The target is an MPN domain-containing protein, and the binder is a 68-residue minibinder.

Target sequence: MKKDRTEPPAKRIQILSLRLVREGSILYQTRRISSPKDAVGIGQQFLKDADREQVIVCCLDTKNQPLSISVVSMGILNSSLIHPREIFKTAILTNAASIMLFHNHPSGDPEPSNEDLSITQRIKEAGVLMGIELLDHIIIGTEGRYCSLKEKGLV

Starting binder sequence: DDDEDDEEEQREINRIFRVFFVRLLLLLELNESVFKEIVEEIREEFKEEVKGPDAAEFFDEFIEIFFN

All structures and all binding outcomes described here come from computation; none has been measured in the laboratory.

The first variant carries four replacements, V22F, R23F, E61F and I65D. In the starting template, V22 and R23 lie on the binder's first helix: V22 touches the target's M130, while R23 touches I92, M130 and I132 and hydrogen-bonds through its side chain to the backbone of M130 and G131. On the third helix, E61 rests against L129, and I65 contacts E125, A126 and L129 and makes a backbone hydrogen bond to R122. In silico, the four replacements together should lower affinity for the target by a large margin, and the template is unchanged. The model finds no reliable placement for this variant, so no new contacts can be read. One plausible contributor is I65D, which sets a negative charge beside the target's own E125, but the four effects are not separated.

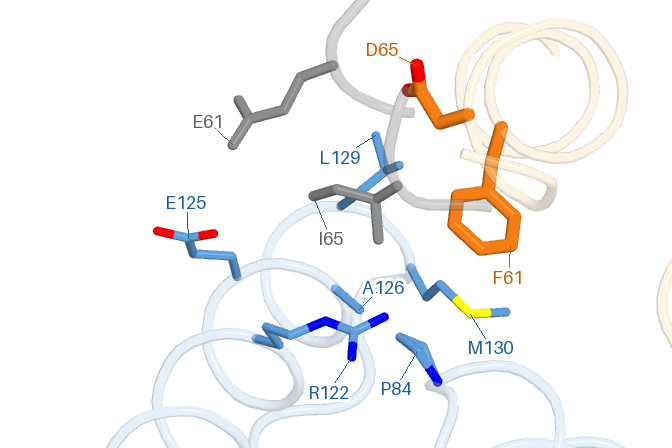
Close-up of I65D and E61F, with the old side chains in gray, the new ones in orange and the target's P84, R122, E125, A126, L129 and M130 in blue. Dashes in these pictures mark polar contacts in a single prediction; a bond that most other predictions lack is treated as absent in the text.

The second variant has one replacement, N68Q, at the binder's C-terminal residue, in a loop after the third helix. N68 only grazes the target's R122. If the binder takes on N68Q, its engagement with the target will likely be enhanced, and the replacement is carried forward. Q68 itself holds no lasting contact. The binder instead settles differently: N14 on the first helix now hydrogen-bonds through its side chain to the backbone of V128 and L129 and touches M130, while V22 loses M130, and R23 loses I92 and its hydrogen bond to the backbone of M130. The contacts of residue 68 do not explain why so small a change would move the binder.

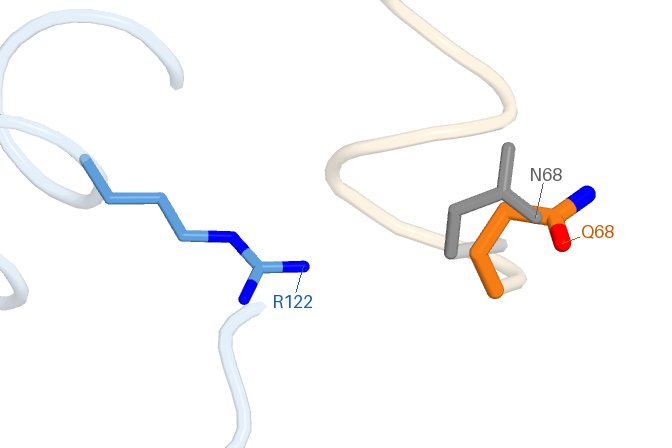
Close-up of N68Q, with the target's R122.

The third variant replaces R18 with lysine, R18K. In the template, R18 sits on the first helix, touches the target's M130 and hydrogen-bonds through its side chain to that residue's backbone. As for R18K, the binder is predicted to end up binding far worse, and R18 stays. No dependable pose is available to show what K18 does. Both side chains are positively charged, so loss of charge cannot be the cause, and the contacts offer no other explanation.

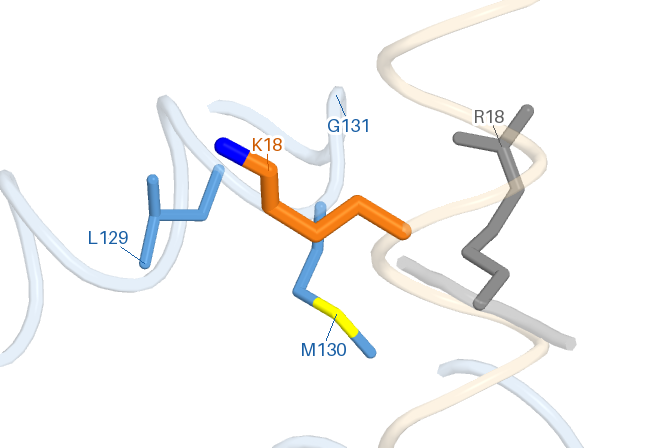
Close-up of R18K, laid onto the earlier design's pose, with the target's L129, M130 and G131.

The fourth variant combines L26K and L30Q, both on the first helix. L26 has no lasting contact in the template, whereas L30 lies against the target's Q14 and L16. Relative to the running best, the variant with L26K and L30Q is predicted to bind better, and both replacements are carried forward. K26 now touches the target's L18, and Q30 keeps its contact with the target's Q14 but not with L16. Nearby, R18 gains I92 and L25 gains L18, while I65 gives up its backbone hydrogen bond to R122. Polar side chains may suit these positions because neither leucine was deeply engaged, though the pair is not separated.

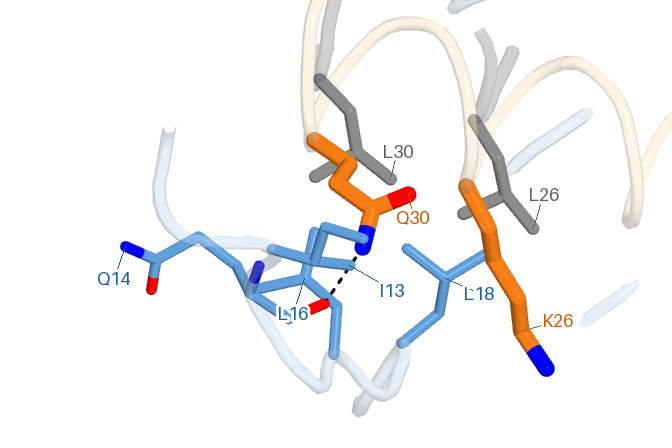
Close-up of L30Q and L26K, with the target's I13, Q14, L16 and L18.

The fifth variant carries F17A, R18Q, F21Y and L25A, all on the first helix. F17 touches the target's L129. R18 touches I92 and M130 and hydrogen-bonds through its side chain to the backbone of M130. F21 lies against R85, F88, K89, I92 and M130, and L25 against L18, R85 and K89. Taken together, the four replacements appear to disfavor binding strongly, by prediction, and none is kept. The model again gives no trustworthy pose. The variant removes bulk at positions 17 and 25 and a positive charge at 18, any of which could plausibly weaken the helix's hold; the share of each is unknown.

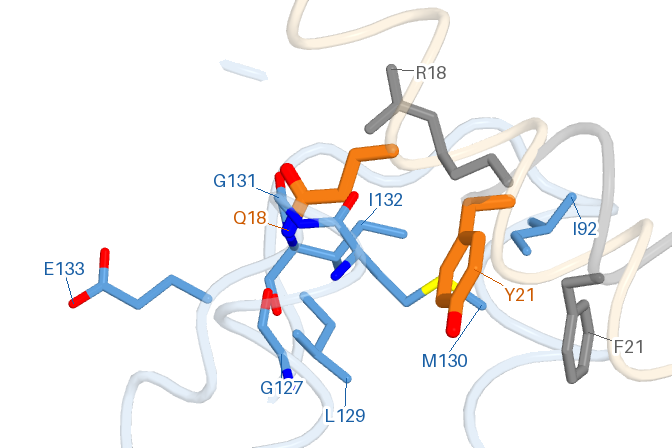
Close-up of F21Y and R18Q, laid onto the earlier design's pose, with the target's I92, G127, L129, M130, G131, I132 and E133.

The sixth variant carries N14Q, F17L and R18K on the first helix and F58Y on the third. N14 hydrogen-bonds through its side chain to the backbone of V128 and L129 and touches M130 and G131. F17 touches L129, R18 touches I92 and M130 and hydrogen-bonds to the backbone of M130, and F58 has no lasting contact. The predicted consequence of this set for complex formation is a gain, and all four replacements are carried forward. Q14 keeps the bond to the backbone of V128 and its contacts with M130 and G131; L17 reaches M130 as well as L129; K18 touches I92, M130 and I132; and Y58 touches L129. E61 regains L129 and F62 regains M130, while F21 loses M130. R18K, predicted to be strongly unfavorable alone in an earlier template, is tolerated in this company, which suggests that its effect depends on its surroundings.

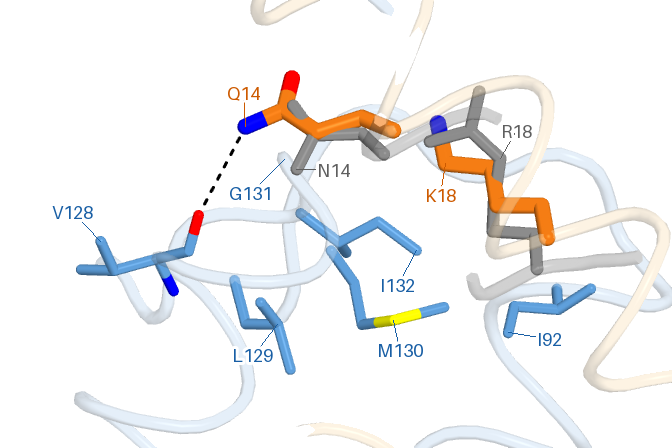
Close-up of N14Q and R18K, with the target's I92, V128, L129, M130, G131 and I132.

The seventh variant carries L28R on the first helix and Y58I, E61L and I65K on the third. L28 touches the target's R85, Y58 and E61 both touch L129, and I65 touches P84 and A126. In silico, this set should lower affinity for the target severely, and the template stands. No reliable pose emerges. L28R brings a positive charge toward the target's positively charged R85, and I65K puts a charge where a greasy side chain met P84 and A126; either may contribute, but the set does not say which.

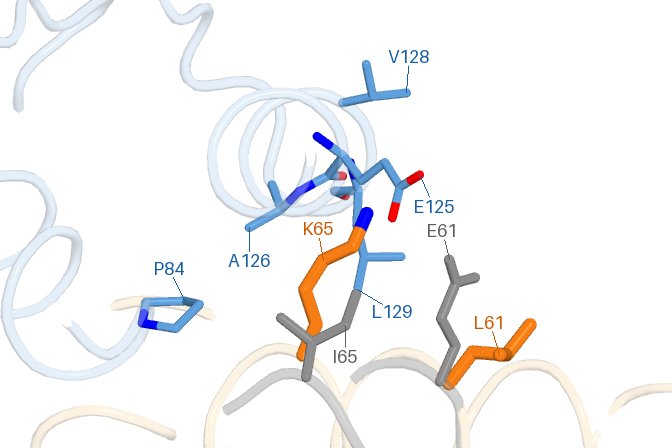
Close-up of I65K and E61L, laid onto the earlier design's pose, with the target's P84, E125, A126, V128 and L129.

The eighth variant has a single replacement, I65F, where I65 touches P84 and A126. If the binder takes on I65F, its engagement with the target will likely be badly impaired, and I65 is retained. The pose is too uncertain to show new contacts. Because phenylalanine is also hydrophobic, greasiness alone is evidently not enough here; its larger, flat ring may simply not fit the space that isoleucine fills.

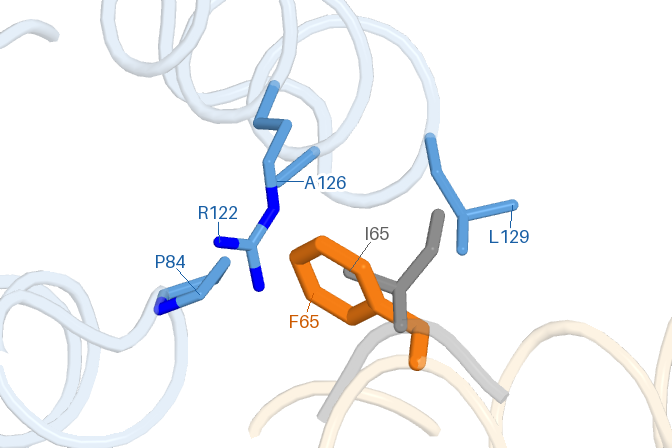
Close-up of I65F, laid onto the earlier design's pose, with the target's P84, R122, A126 and L129.

The ninth variant replaces E61, which touches L129 from the third helix, with lysine, E61K. As for E61K, the binder is predicted to end up binding about as well as before, and E61 remains in the template. K61 leaves L129 and forms a salt bridge with the target's E125, which I65 now also touches. The new pairing of opposite charges may offset the lost contact.

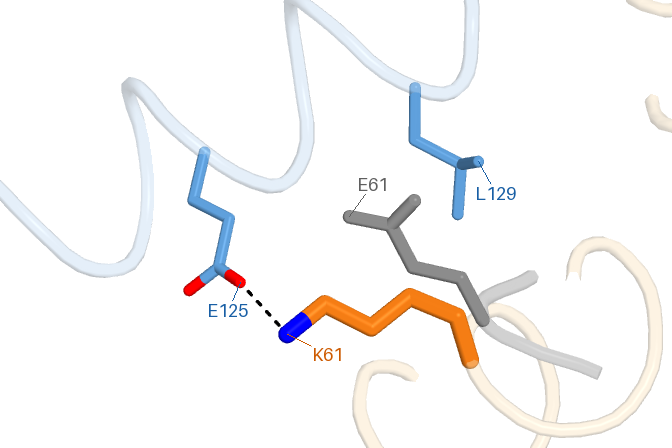
Close-up of E61K, with the target's E125 and L129.

The tenth variant carries Q10F and F21L, both on the first helix. Q10 merely brushes V128, while F21 lies against R85, F88, K89 and I92. Relative to the running best, the variant with Q10F and F21L is predicted to bind far worse, and neither is kept. F10 still only brushes V128. L21 holds I92 and gains M130 but loses R85, F88 and K89, and K26 adds a contact with L16. The smaller, non-aromatic leucine reaches fewer target residues, a likely part of the loss, although Q10F is not ruled out.

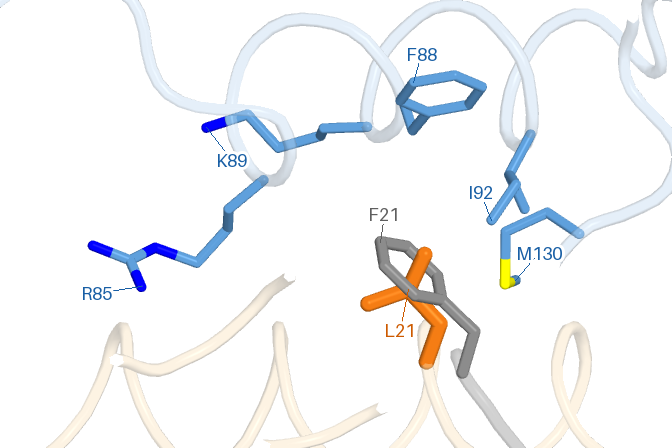
Close-up of F21L, with the target's R85, F88, K89, I92 and M130.

The eleventh variant has one replacement, F66L, near the end of the third helix. F66 lies against P84, F88, A126 and M130, and its backbone hydrogen-bonds to R85. Taken on its own, F66L appears to disfavor binding, a plain predicted loss, and F66 stays. L66 keeps the backbone hydrogen bond and its contacts with P84, F88 and M130 but loses A126. F21 gains M130, and K26 gains L16 and S17, without making up the difference. Leucine's smaller, non-aromatic side chain probably fills this site less well.

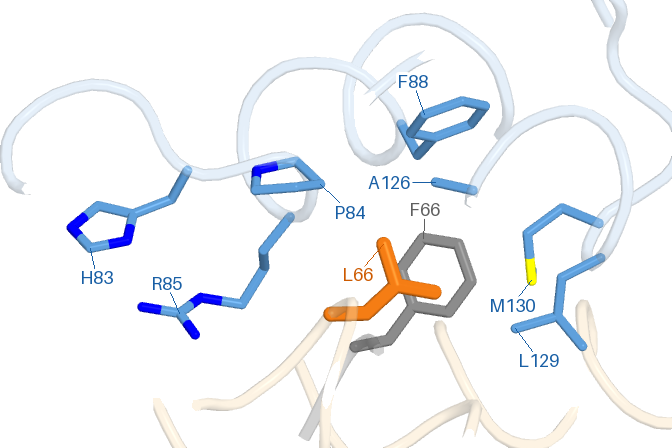
Close-up of F66L, with the target's H83, P84, R85, F88, A126, L129 and M130.

The twelfth variant replaces L25 with methionine, L25M. L25 touches L18, R85 and K89 from the first helix. The predicted consequence of L25M for complex formation is no real difference, and the template keeps L25. M25 touches the same three target residues, and K26 additionally reaches L16 and S17. Methionine is similar to leucine in size and also hydrophobic, which likely explains the tolerance.

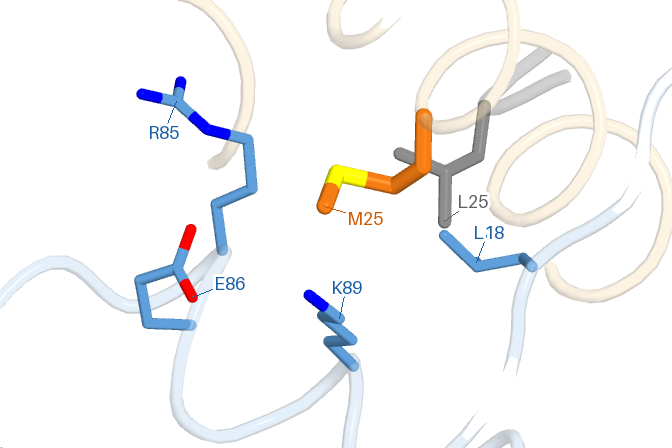
Close-up of L25M, with the target's L18, R85, E86 and K89.

The thirteenth variant carries K18M, F21Q and E29W on the first helix and F66W on the third. K18 touches I92, M130 and I132; F21 touches R85, F88, K89 and I92; E29 only skims L16, L18 and K89; and F66 has the contacts and backbone hydrogen bond already described. In silico, the four together should lower affinity for the target drastically, and none is adopted. There is no usable pose. F21Q swaps an aromatic ring for a polar chain at a position with many contacts, a plausible contributor, but the individual effects cannot be told apart.

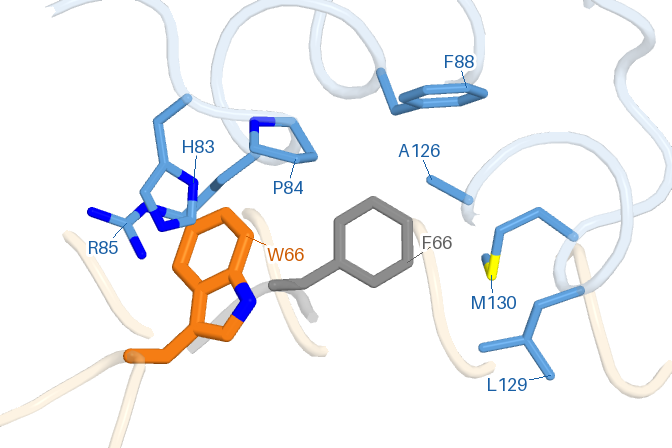
Close-up of F66W, laid onto the earlier design's pose, with the target's H83, P84, R85, F88, A126, L129 and M130.

The fourteenth variant has one replacement, Y58I, on the third helix, where Y58 touches L129. If the binder takes on Y58I, its engagement with the target will likely be preserved, and Y58 stays in the template. I58 makes only fleeting contact with L129, and Q14 loses its side-chain hydrogen bond to the backbone of V128. That the prediction hardly moves suggests that neither contact is decisive alone.

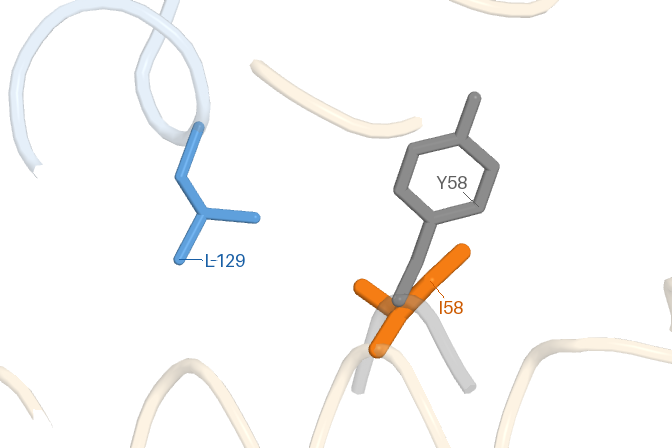
Close-up of Y58I, with the target's L129.

The fifteenth variant carries L28Y and E29F on the first helix, F66I on the third, and Q68M in the terminal loop. L28 touches R85, E29 skims L16, L18 and K89, F66 has the contacts given above, and Q68 makes a backbone hydrogen bond to H83. As for this set, the binder is predicted to end up binding far worse, and the template is unchanged. Several contacts are in fact gained: Y28 hydrogen-bonds to R85 while still touching it, F29 meets L18, F21 meets M130, and the backbones of I65 and F67 bond to R122 and R85, respectively. Yet I66 no longer touches P84, F88 or M130, keeping A126 and touching R85, with backbone hydrogen bonds to H83 and R85. M68 only grazes H83 and R122, L17 loses M130, and I65 loses P84. The loss of the aromatic ring at position 66 may weigh most, but this is not isolated.

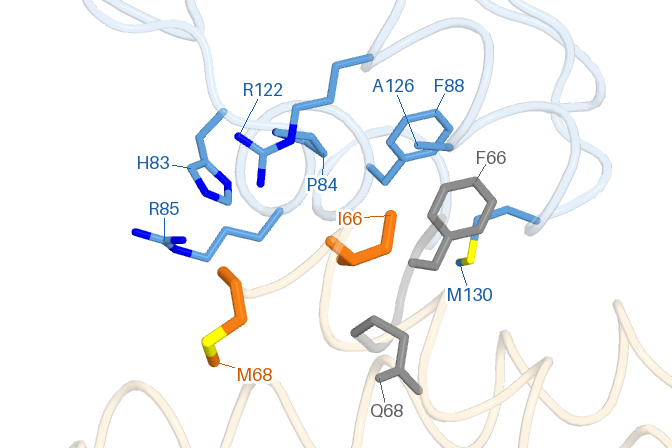
Close-up of F66I and Q68M, with the target's H83, P84, R85, F88, R122, A126 and M130.

The sixteenth variant carries Q14L, K18L, F21Y and E29I, all on the first helix. Q14 hydrogen-bonds through its side chain to the backbone of V128 and touches M130 and G131, while K18, F21 and E29 have the contacts given for the thirteenth variant. Relative to the running best, this set is predicted to bind far worse, and none of it is kept. The pose cannot be trusted. Leucine at position 14 cannot make the side-chain hydrogen bond that glutamine makes, and K18L removes a positive charge; both are possible causes, not demonstrated ones.

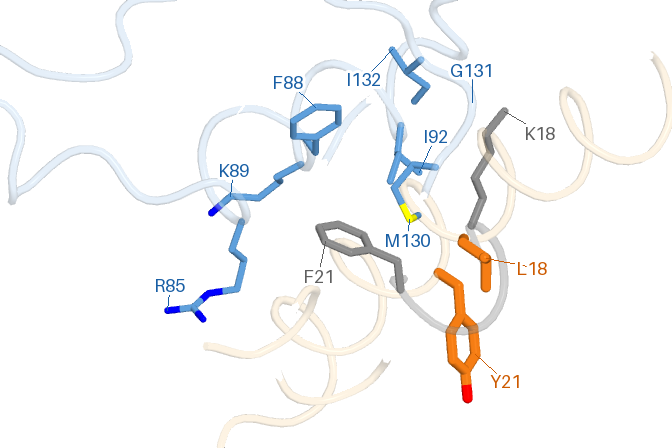
Close-up of F21Y and K18L, laid onto the earlier design's pose, with the target's R85, F88, K89, I92, M130, G131 and I132.

The best design overall is therefore the template produced by the sixth variant. It differs from the start by N14Q, F17L, R18K, L26K, L30Q, F58Y and N68Q, and it is predicted to bind far better than the starting design.

Final binder sequence: DDDEDDEEEQREIQRILKVFFVRLLKLLEQNESVFKEIVEEIREEFKEEVKGPDAAEYFDEFIEIFFQ

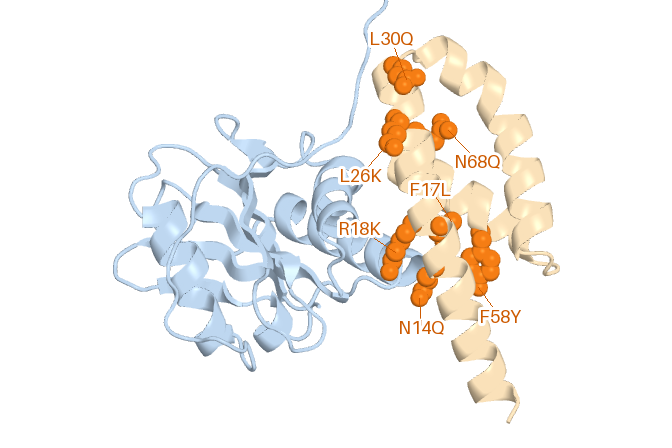
The whole final complex, with the target in pale blue, the binder in pale orange and the side chains that differ from the start as orange spheres.

Taken together, the predictions favor a binder that lays two helices against the target's largely hydrophobic patch around P84, F88, I92, A126, L129 and M130. The clearest demands fall on the third helix. Position 65 calls for isoleucine: phenylalanine fails there alone, and aspartate and lysine appear only in failing sets. Position 66 calls for phenylalanine, since leucine alone is predicted to be worse and isoleucine and tryptophan occur only in sets that fail. On the first helix, phenylalanine at position 21 looks equally important, though leucine, glutamine and tyrosine were all tried there only in company. Position 25 favors a medium-sized hydrophobic side chain, leucine or methionine; alanine sits in a failing set.

Polar and charged groups matter at the edges. Position 14 seems to favor a side chain able to hydrogen-bond to the backbone of V128, and position 18 a basic one, with the choice between arginine and lysine depending on the surrounding design. Lysine at 26 and glutamine at 30 are favored as a pair. Positions 58 and 61 are more forgiving: tyrosine or isoleucine serves at the first, glutamate or lysine at the second. What the predictions advise against most clearly is phenylalanine at position 65 and leucine at 66. More tentatively, because the evidence comes from combined replacements, they also advise against charge at 65, loss of the ring at 21, arginine facing the target's R85 from position 28, and large hydrophobic replacements of E29.